# Nanobody variants against a two-component response regulator

The starting design is a 121-residue nanobody modelled against a two-component response regulator, with all three CDRs resting on a surface of helices and loops. All structures and binding effects here are computational judgments about a predicted interface, not measurements.

Target sequence: MKVKNKILILDDDRYILDVLNEALTYADFEVKTALDIDSFYLELDSNKPDLVLIDFLLKGINGGEICHQLKITDVTDSIPVILMSGYPKVFGSLGTYGCDEFIAKPFDLYTLIDKIQGYMSISAIN

Starting nanobody: EVQLVESGGGVVQPGGSLRLSCAASGFTHPIYYMYWYRQAAGIERELIASIVSSTYKNYVKSVKGRFTISRDNSENTMYLQMNSLRAEDTGLYYCATRSSENPLQPYEKHWGQGTLVTVSS

A model of the two together, with the target as the first chain:
């Protein structure tokens, strides 16, 4: 049995989660999705993902702060984090929150998958 | 007016227990991130435990298994149960939050006044 790389996606837009779930599952990832911060952390706690995608604006919550918290916490600081935002200007004024990658919305799904596969290289095993 | 008020500090013998409380008030928006920091004499404040909402908890190695962070579901009140206390746990314990009314603005860090814990044989 082959172990698929696990992607955890946090976005409060169900349609975006559905599109990403379908595209990344087709690309042979194990995908879990979360609509809010509580469900995100429940999933994170139950099975550590290999990569996290986080939308920046989440019903009045800054997804960058979630990224920051992941990066300063020992058990999660090695997980690659991609921040997604329809407000790319905020990264010029607010910083990157320690994320590994920032992607502006709208984005090309093939470009996103390519970036994710780059983080899933054997480097995580090194 | 935003306030964080710690309580429950005191003097305890090694191996003893204390329960700290942090009450947050005056916030007009949800607070998801709450933290306990401690500061020993001559050392910078160090994060020792964090909780997201009431579910996701993290600890530094030195307190893991001995300290338990928790949060009241109905209130912005956070707790730190400290068991098996050691002399090196002596210090001033602060609660803190990070939050913002507008997610497109910087999150603000708020600190309590601190509560003193002394572990003395």
């Amino acid at each position: 049995m082959k172990v698929k790389n696990k992607i955890l996606i946090l976005d409060d837009d169900r349609y975006i989660l559905d599109v990403l779930n379908e595209a990344l599952t087709y690309a042979d990832f194990e995908v879990k999705t979360a609509l809010d911060i509580d469900s995100f952390y429940l999933e994170l706690d139950s099975n550590k993902p290999d990569l996290v995608l986080i939308d920046f604006l989440l019903k009045g919550i800054n997804g960058g702060e979630i990224c920051h918290q992941l990066k300063i916490t020992d058990v999660t600081d090695s997980i690659p984090v991609i921040l997604m935002s329809g407000y790319p200007k905020v990264f010029g004024s607010l910083g990157t929150y320690g994320c590994d990658e920032f992607i502006a919305k709208p984005f090309d799904l093939y470009t996103l998958i390519d970036k994710i596969q780059g983080y899933m290289s054997i480097s995580a095993i090194n | 007016e935003v306030q964080l008020v710690e309580s429950g500090g005191g003097v305890v013998q090694p191996g003893g227990s204390l329960r700290l409380s942090c009450a947050a008030s005056g916030f007009t928006h949800p607070i998801y991130y709450m933290y306990w920091y401690r500061q020993a004499a001559g050392i910078e404040r160090e994060l020792i435990a964090s909780i997201v909402s009431s579910t996701y908890k993290n600890y530094v190695k030195s307190v893991k298994g001995r300290f338990t962070i928790s949060r009241d579901n109905s209130e912005n009140t956070m707790y730190l149960q400290m068991n098996s206390l050691r002399a090196e746990d002596t210090g001033l314990y602060y609660c803190a939050t990070r939050s913002s009314e507008n997610p497109l603005q910087p999150y603000e860090k708020h600190w309590g006044q601190g509560t003193l814990v002394t572990v003395s044989s």

Numbering is sequential along each chain, not by an antibody scheme. The binder's CDR1 lies across target I37, I61, E65, I66 and Q69, while CDR2 meets the helix carrying D38, Y41 and D45. CDR3 covers the target loop from F56 to N62 and forms a salt bridge to E65. Each variant is compared with its parent sequence, the best design up to that point.

## CDR1 and CDR3 around the target loop

The first variant, L104→K, replaces a CDR3 leucine that rests against target F56 and Y87. Carrying this change, the binder is predicted to attach less firmly, so leucine stays. The variant cannot be placed reliably, but a charged amine plausibly suits this aromatic patch less well than leucine does.

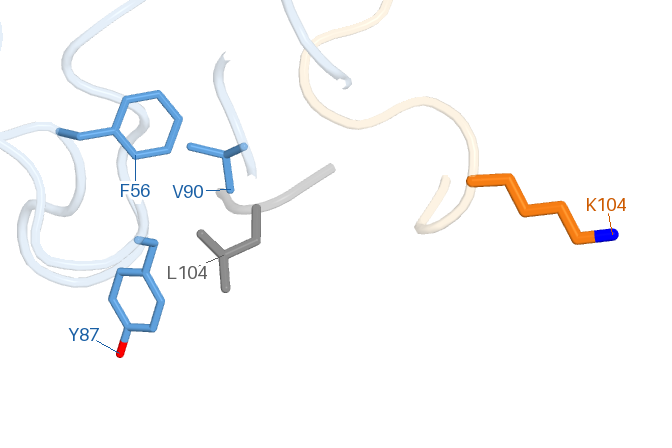
L104→K laid onto the parent's pose, with the old side chain gray, the new one orange, and target F56, Y87 and V90 blue. In every panel, a dashed line is a polar contact in that particular model; the text goes by what most predictions agree on, which may be fewer bonds.

Y32→F and Y33→F remove two hydroxyls from CDR1, where Y32 touches target I37 and I61, and Y33 touches E65, I66 and Q69. Computed affinity turns out much higher, and this becomes the parent sequence. Both rings keep their partners, and F33 adds target I37. Binder V52 gains contact with Q69, while binder Y35 loses its packing and hydrogen bond there. Phenylalanine may be easier to bury beside the isoleucines, though neither change is tested alone.

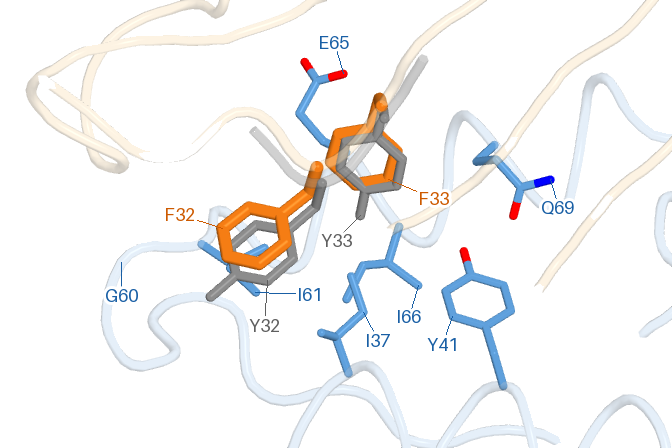
Y32→F and Y33→F among target I37, I61, E65, I66 and Q69.

F32→N, P103→S and Y107→T come together. F32 lies against target I37 and I61, P103 covers L57 and G60 through N62, and Y107 touches N62 and E65. Both CDR3 residues also hydrogen-bond to N62. After these changes, the binder is expected to bind far more loosely, and the parent stands. No dependable pose emerges; swapping three rings for small polar groups probably removes too much packing surface.

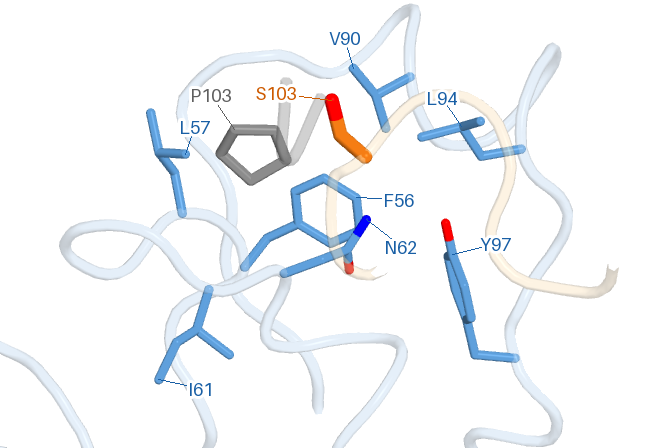
P103→S laid onto the parent's pose, near target F56, L57, I61 and N62.

Y107→N alone replaces the tyrosine that lies against target N62 and E65 and hydrogen-bonds to the N62 backbone. Introducing it sharply lowers predicted binding, so tyrosine stays. The new contacts are uncertain, but asparagine is likely too short to provide the same packing and reach.

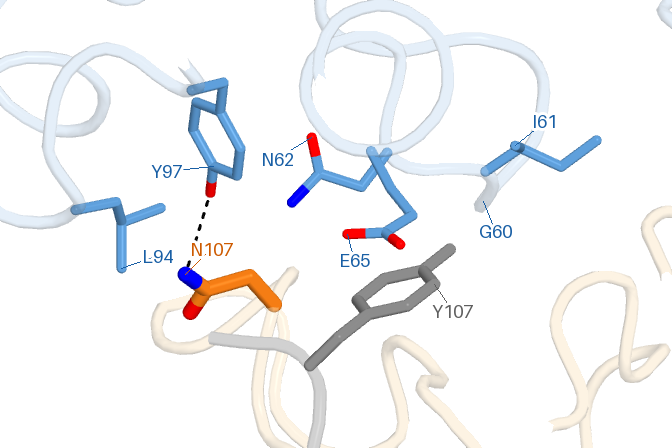
Y107→N beside target I61, N62, E65 and Y97.

F32→A takes the ring off target I37 and I61, while V52→Y enlarges a CDR2 valine touching I37, Y41 and Q69. The prediction flags this pair as probably much looser than the parent sequence, and it is dropped. With no trustworthy pose, lost packing at binder position 32 and crowding at 52 both remain possible causes.

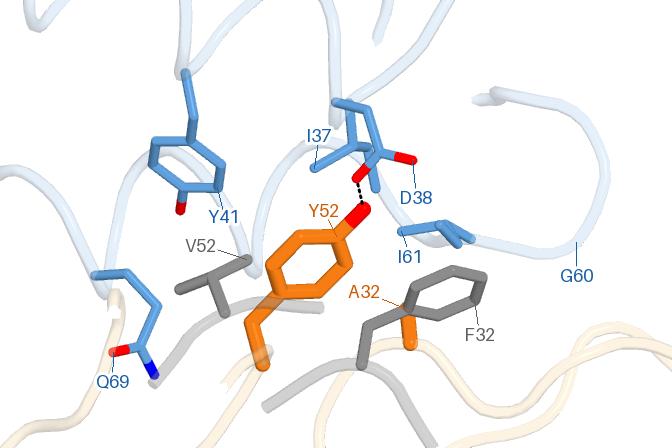
F32→A and V52→Y near target I37, Y41, I61 and Q69.

S99→Y changes a CDR3 serine that has no stable contact with the target. Compared with the parent sequence, it is predicted to enhance affinity and is carried forward. Y99 makes no stable contact either, but binder P106 now meets target S93, T96 and Y97. Meanwhile, binder F33 leaves target I37, and binder P103 leaves G60 and I61. The benefit may be indirect, through a shift in how CDR3 sits.

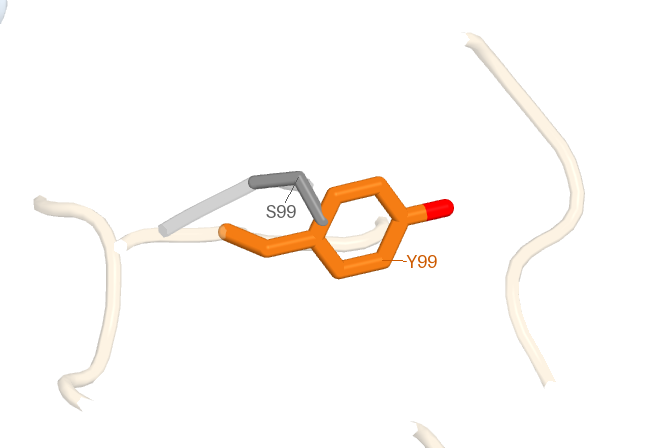
S99→Y, with no target residue near enough to be drawn.

F33→N and L104→Y alter a ring nestled among target I61, E65, I66 and Q69 and a leucine now touching Y87. Carrying both, the binder is expected to attach much less firmly, and neither is kept. N33 only grazes Q69, Y104 shifts to target L57, and binder F32 gains E65. Losing the ring at 33 is the likeliest cause, although the two effects are not separated.

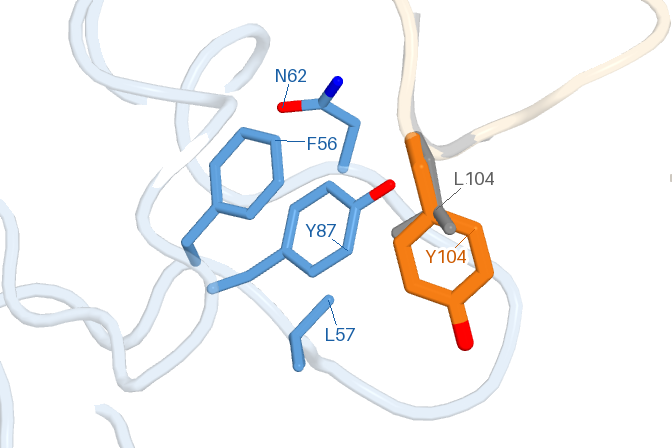
L104→Y beside target F56, L57, N62 and Y87.

## CDR2 and the helix around target Y41

Y56→M replaces the binder tyrosine lying along target Y41, L44 and D45. Modelled affinity turns out far lower, so tyrosine remains. Methionine still reaches Y41 and L44 but loses D45, and binder Y35 trades contact with target I72 for a hydrogen bond to Q69. A flat, rigid ring probably covers this surface better than a flexible chain.

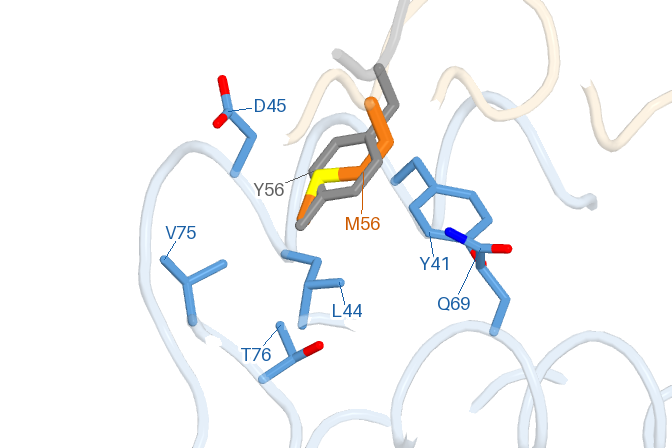
Y56→M against target Y41, L44 and D45.

V52→Y is next paired with P103→K. In the parent, V52 touches target Y41 and Q69, and the P103 backbone hydrogen-bonds to N62. After these changes, the binder is predicted to bind much more loosely, and both are discarded. Y52 keeps both partners and adds a hydrogen bond to target T73, while K103 retains the backbone bond. The contacts do not explain the loss.

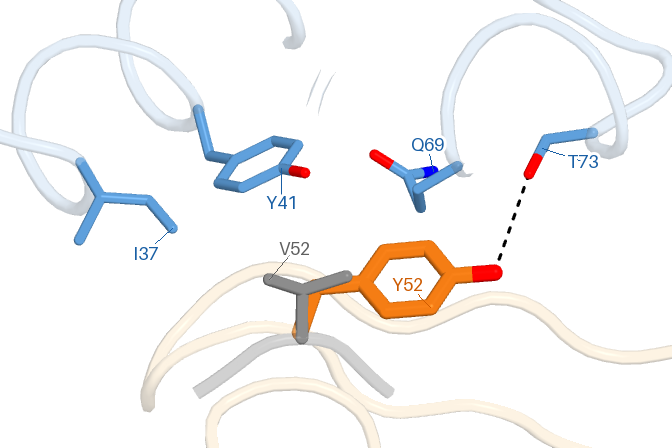
V52→Y among target I37, Y41, Q69 and T73.

V52→Q puts a longer, polar side chain where valine meets target Y41 and Q69. Introducing it lowers computed binding, leaving the parent in place. Q52 keeps only Y41, and binder F32, Y35 and P106 lose target I37, I72 and S93, respectively. These scattered losses suggest that the extra length disturbs how the nanobody sits.

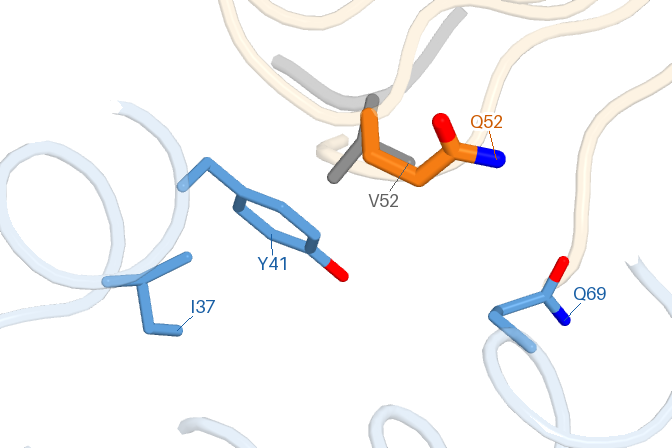
V52→Q near target I37, Y41 and Q69.

V52→L lengthens the same valine, beside target Y41 and Q69, while keeping it hydrophobic. The prediction flags it as probably looser than the parent sequence, so valine stays. Leucine holds both contacts, but binder S53 now touches target D38 without hydrogen-bonding to it. Binder F33 swaps target I66 for I37, and binder Y35 swaps I72 for a hydrogen bond to Q69. Taken with the glutamine result, this suggests that the site prefers a compact shape.

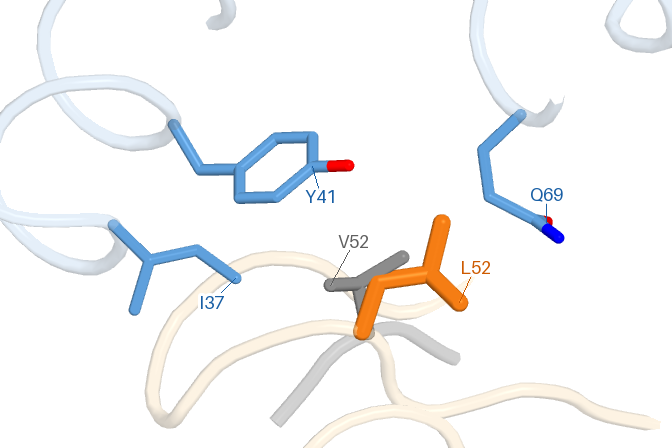
V52→L near target I37, Y41 and Q69.

## The helix around target E65 and its neighbouring loop

F33→P replaces the ring touching target I61, E65, I66 and Q69, and L104→R replaces the leucine on Y87. Compared with the parent sequence, the pair is predicted to reduce affinity greatly and is not kept. P33 scarcely reaches Q69, and binder Y35 and N58 lose target I72 and T73. R104 lies against target F56, L57 and Y87, so the missing ring is the stronger suspect, though arginine's charge may also cost something.

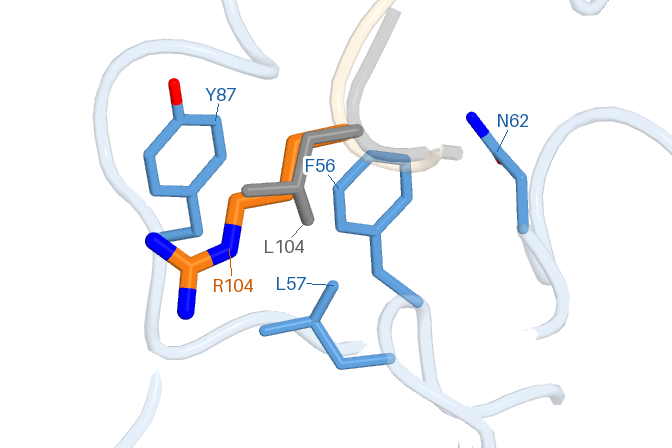
L104→R beside target F56, L57, N62 and Y87.

Y56→L, R98→G and Y107→L span CDR2 and CDR3. Binder Y56 rests on target Y41, L44 and D45. R98 forms the salt bridge to E65 and hydrogen-bonds to target H68, while Y107 packs against and hydrogen-bonds to N62 and E65. Carrying all three changes, the binder is modelled as attaching far less firmly, and the parent stands. The pose is unresolved. None of the new side chains can hydrogen-bond or pair with a charge, which may explain the drop.

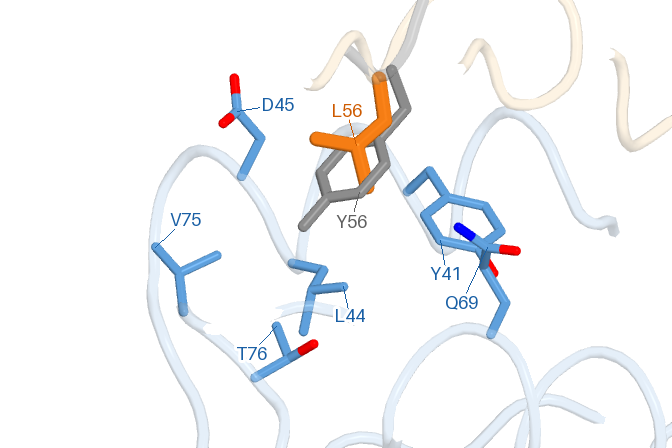
Y56→L against target Y41, L44 and D45.

F32→Y restores the starting tyrosine at the contact with target I37 and I61. It comes with N102→D and K109→Y, at CDR3 positions that lack stable target contacts. Predicted affinity turns out higher, and all three enter the parent sequence. Y32 keeps both isoleucines, D102 still has no stable partner, and Y109 reaches target H68. Binder Y35 gains Q69 and framework L47 gains I72, while binder F33 and Y56 lose I61 and L44. The ring against H68 is a plausible contributor, but no variant isolates it.

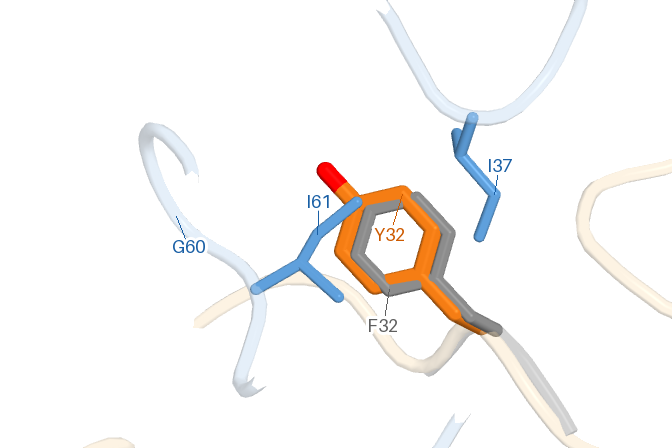
F32→Y beside target I37, G60 and I61.

L104→V shortens a leucine now touching target F56 and L57, and Y107→K replaces the tyrosine hydrogen-bonded to N62 and E65. After these changes, the binder is expected to bind more loosely, so neither is retained. V104 touches L57 and Y87, while K107 keeps only its packing against E65. Binder F33 regains I37 and Y109 hydrogen-bonds to H68, but P106 loses target Y97. The lost ring and hydrogen bonds at 107 probably matter, as the asparagine variant also suggests.

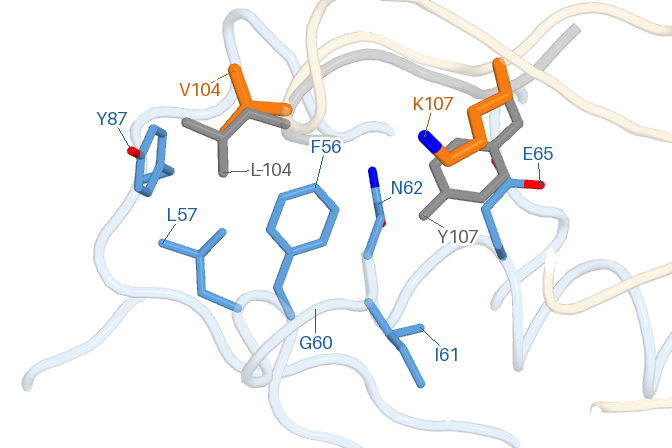
L104→V and Y107→K near target F56, L57, N62, E65 and Y87.

## The whole interface

The best design carries Y33→F, S99→Y, N102→D and K109→Y, with position 32 back at tyrosine. It is predicted to bind far more tightly than the start, through a confidently modelled interface.

Final nanobody: EVQLVESGGGVVQPGGSLRLSCAASGFTHPIYFMYWYRQAAGIERELIASIVSSTYKNYVKSVKGRFTISRDNSENTMYLQMNSLRAEDTGLYYCATRYSEDPLQPYEYHWGQGTLVTVSS

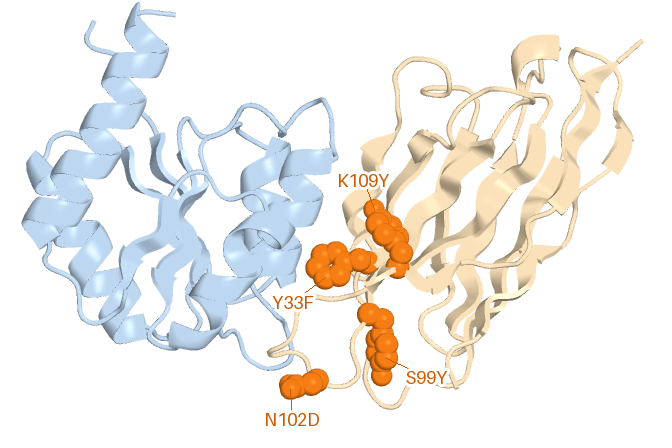
The final complex, with the target pale blue, the binder pale orange and side chains that differ from the start as orange spheres.

The predictions favor aromatic rings at the core of the binder's interface: phenylalanine or tyrosine at 32 against target I37 and I61, phenylalanine at 33 against E65, I66 and Q69, tyrosine at 56 against Y41, and tyrosine at 107 against N62 and E65. They also favor compact valine at 52, leucine at 104 and, apparently indirectly, tyrosine at 99. Binder R98 pairs with target E65 and binder Y109 rests on H68, though both positions are only changed alongside others.

The predictions disfavor enlarging position 52, placing lysine at 104, and replacing the interface rings with small or flexible side chains.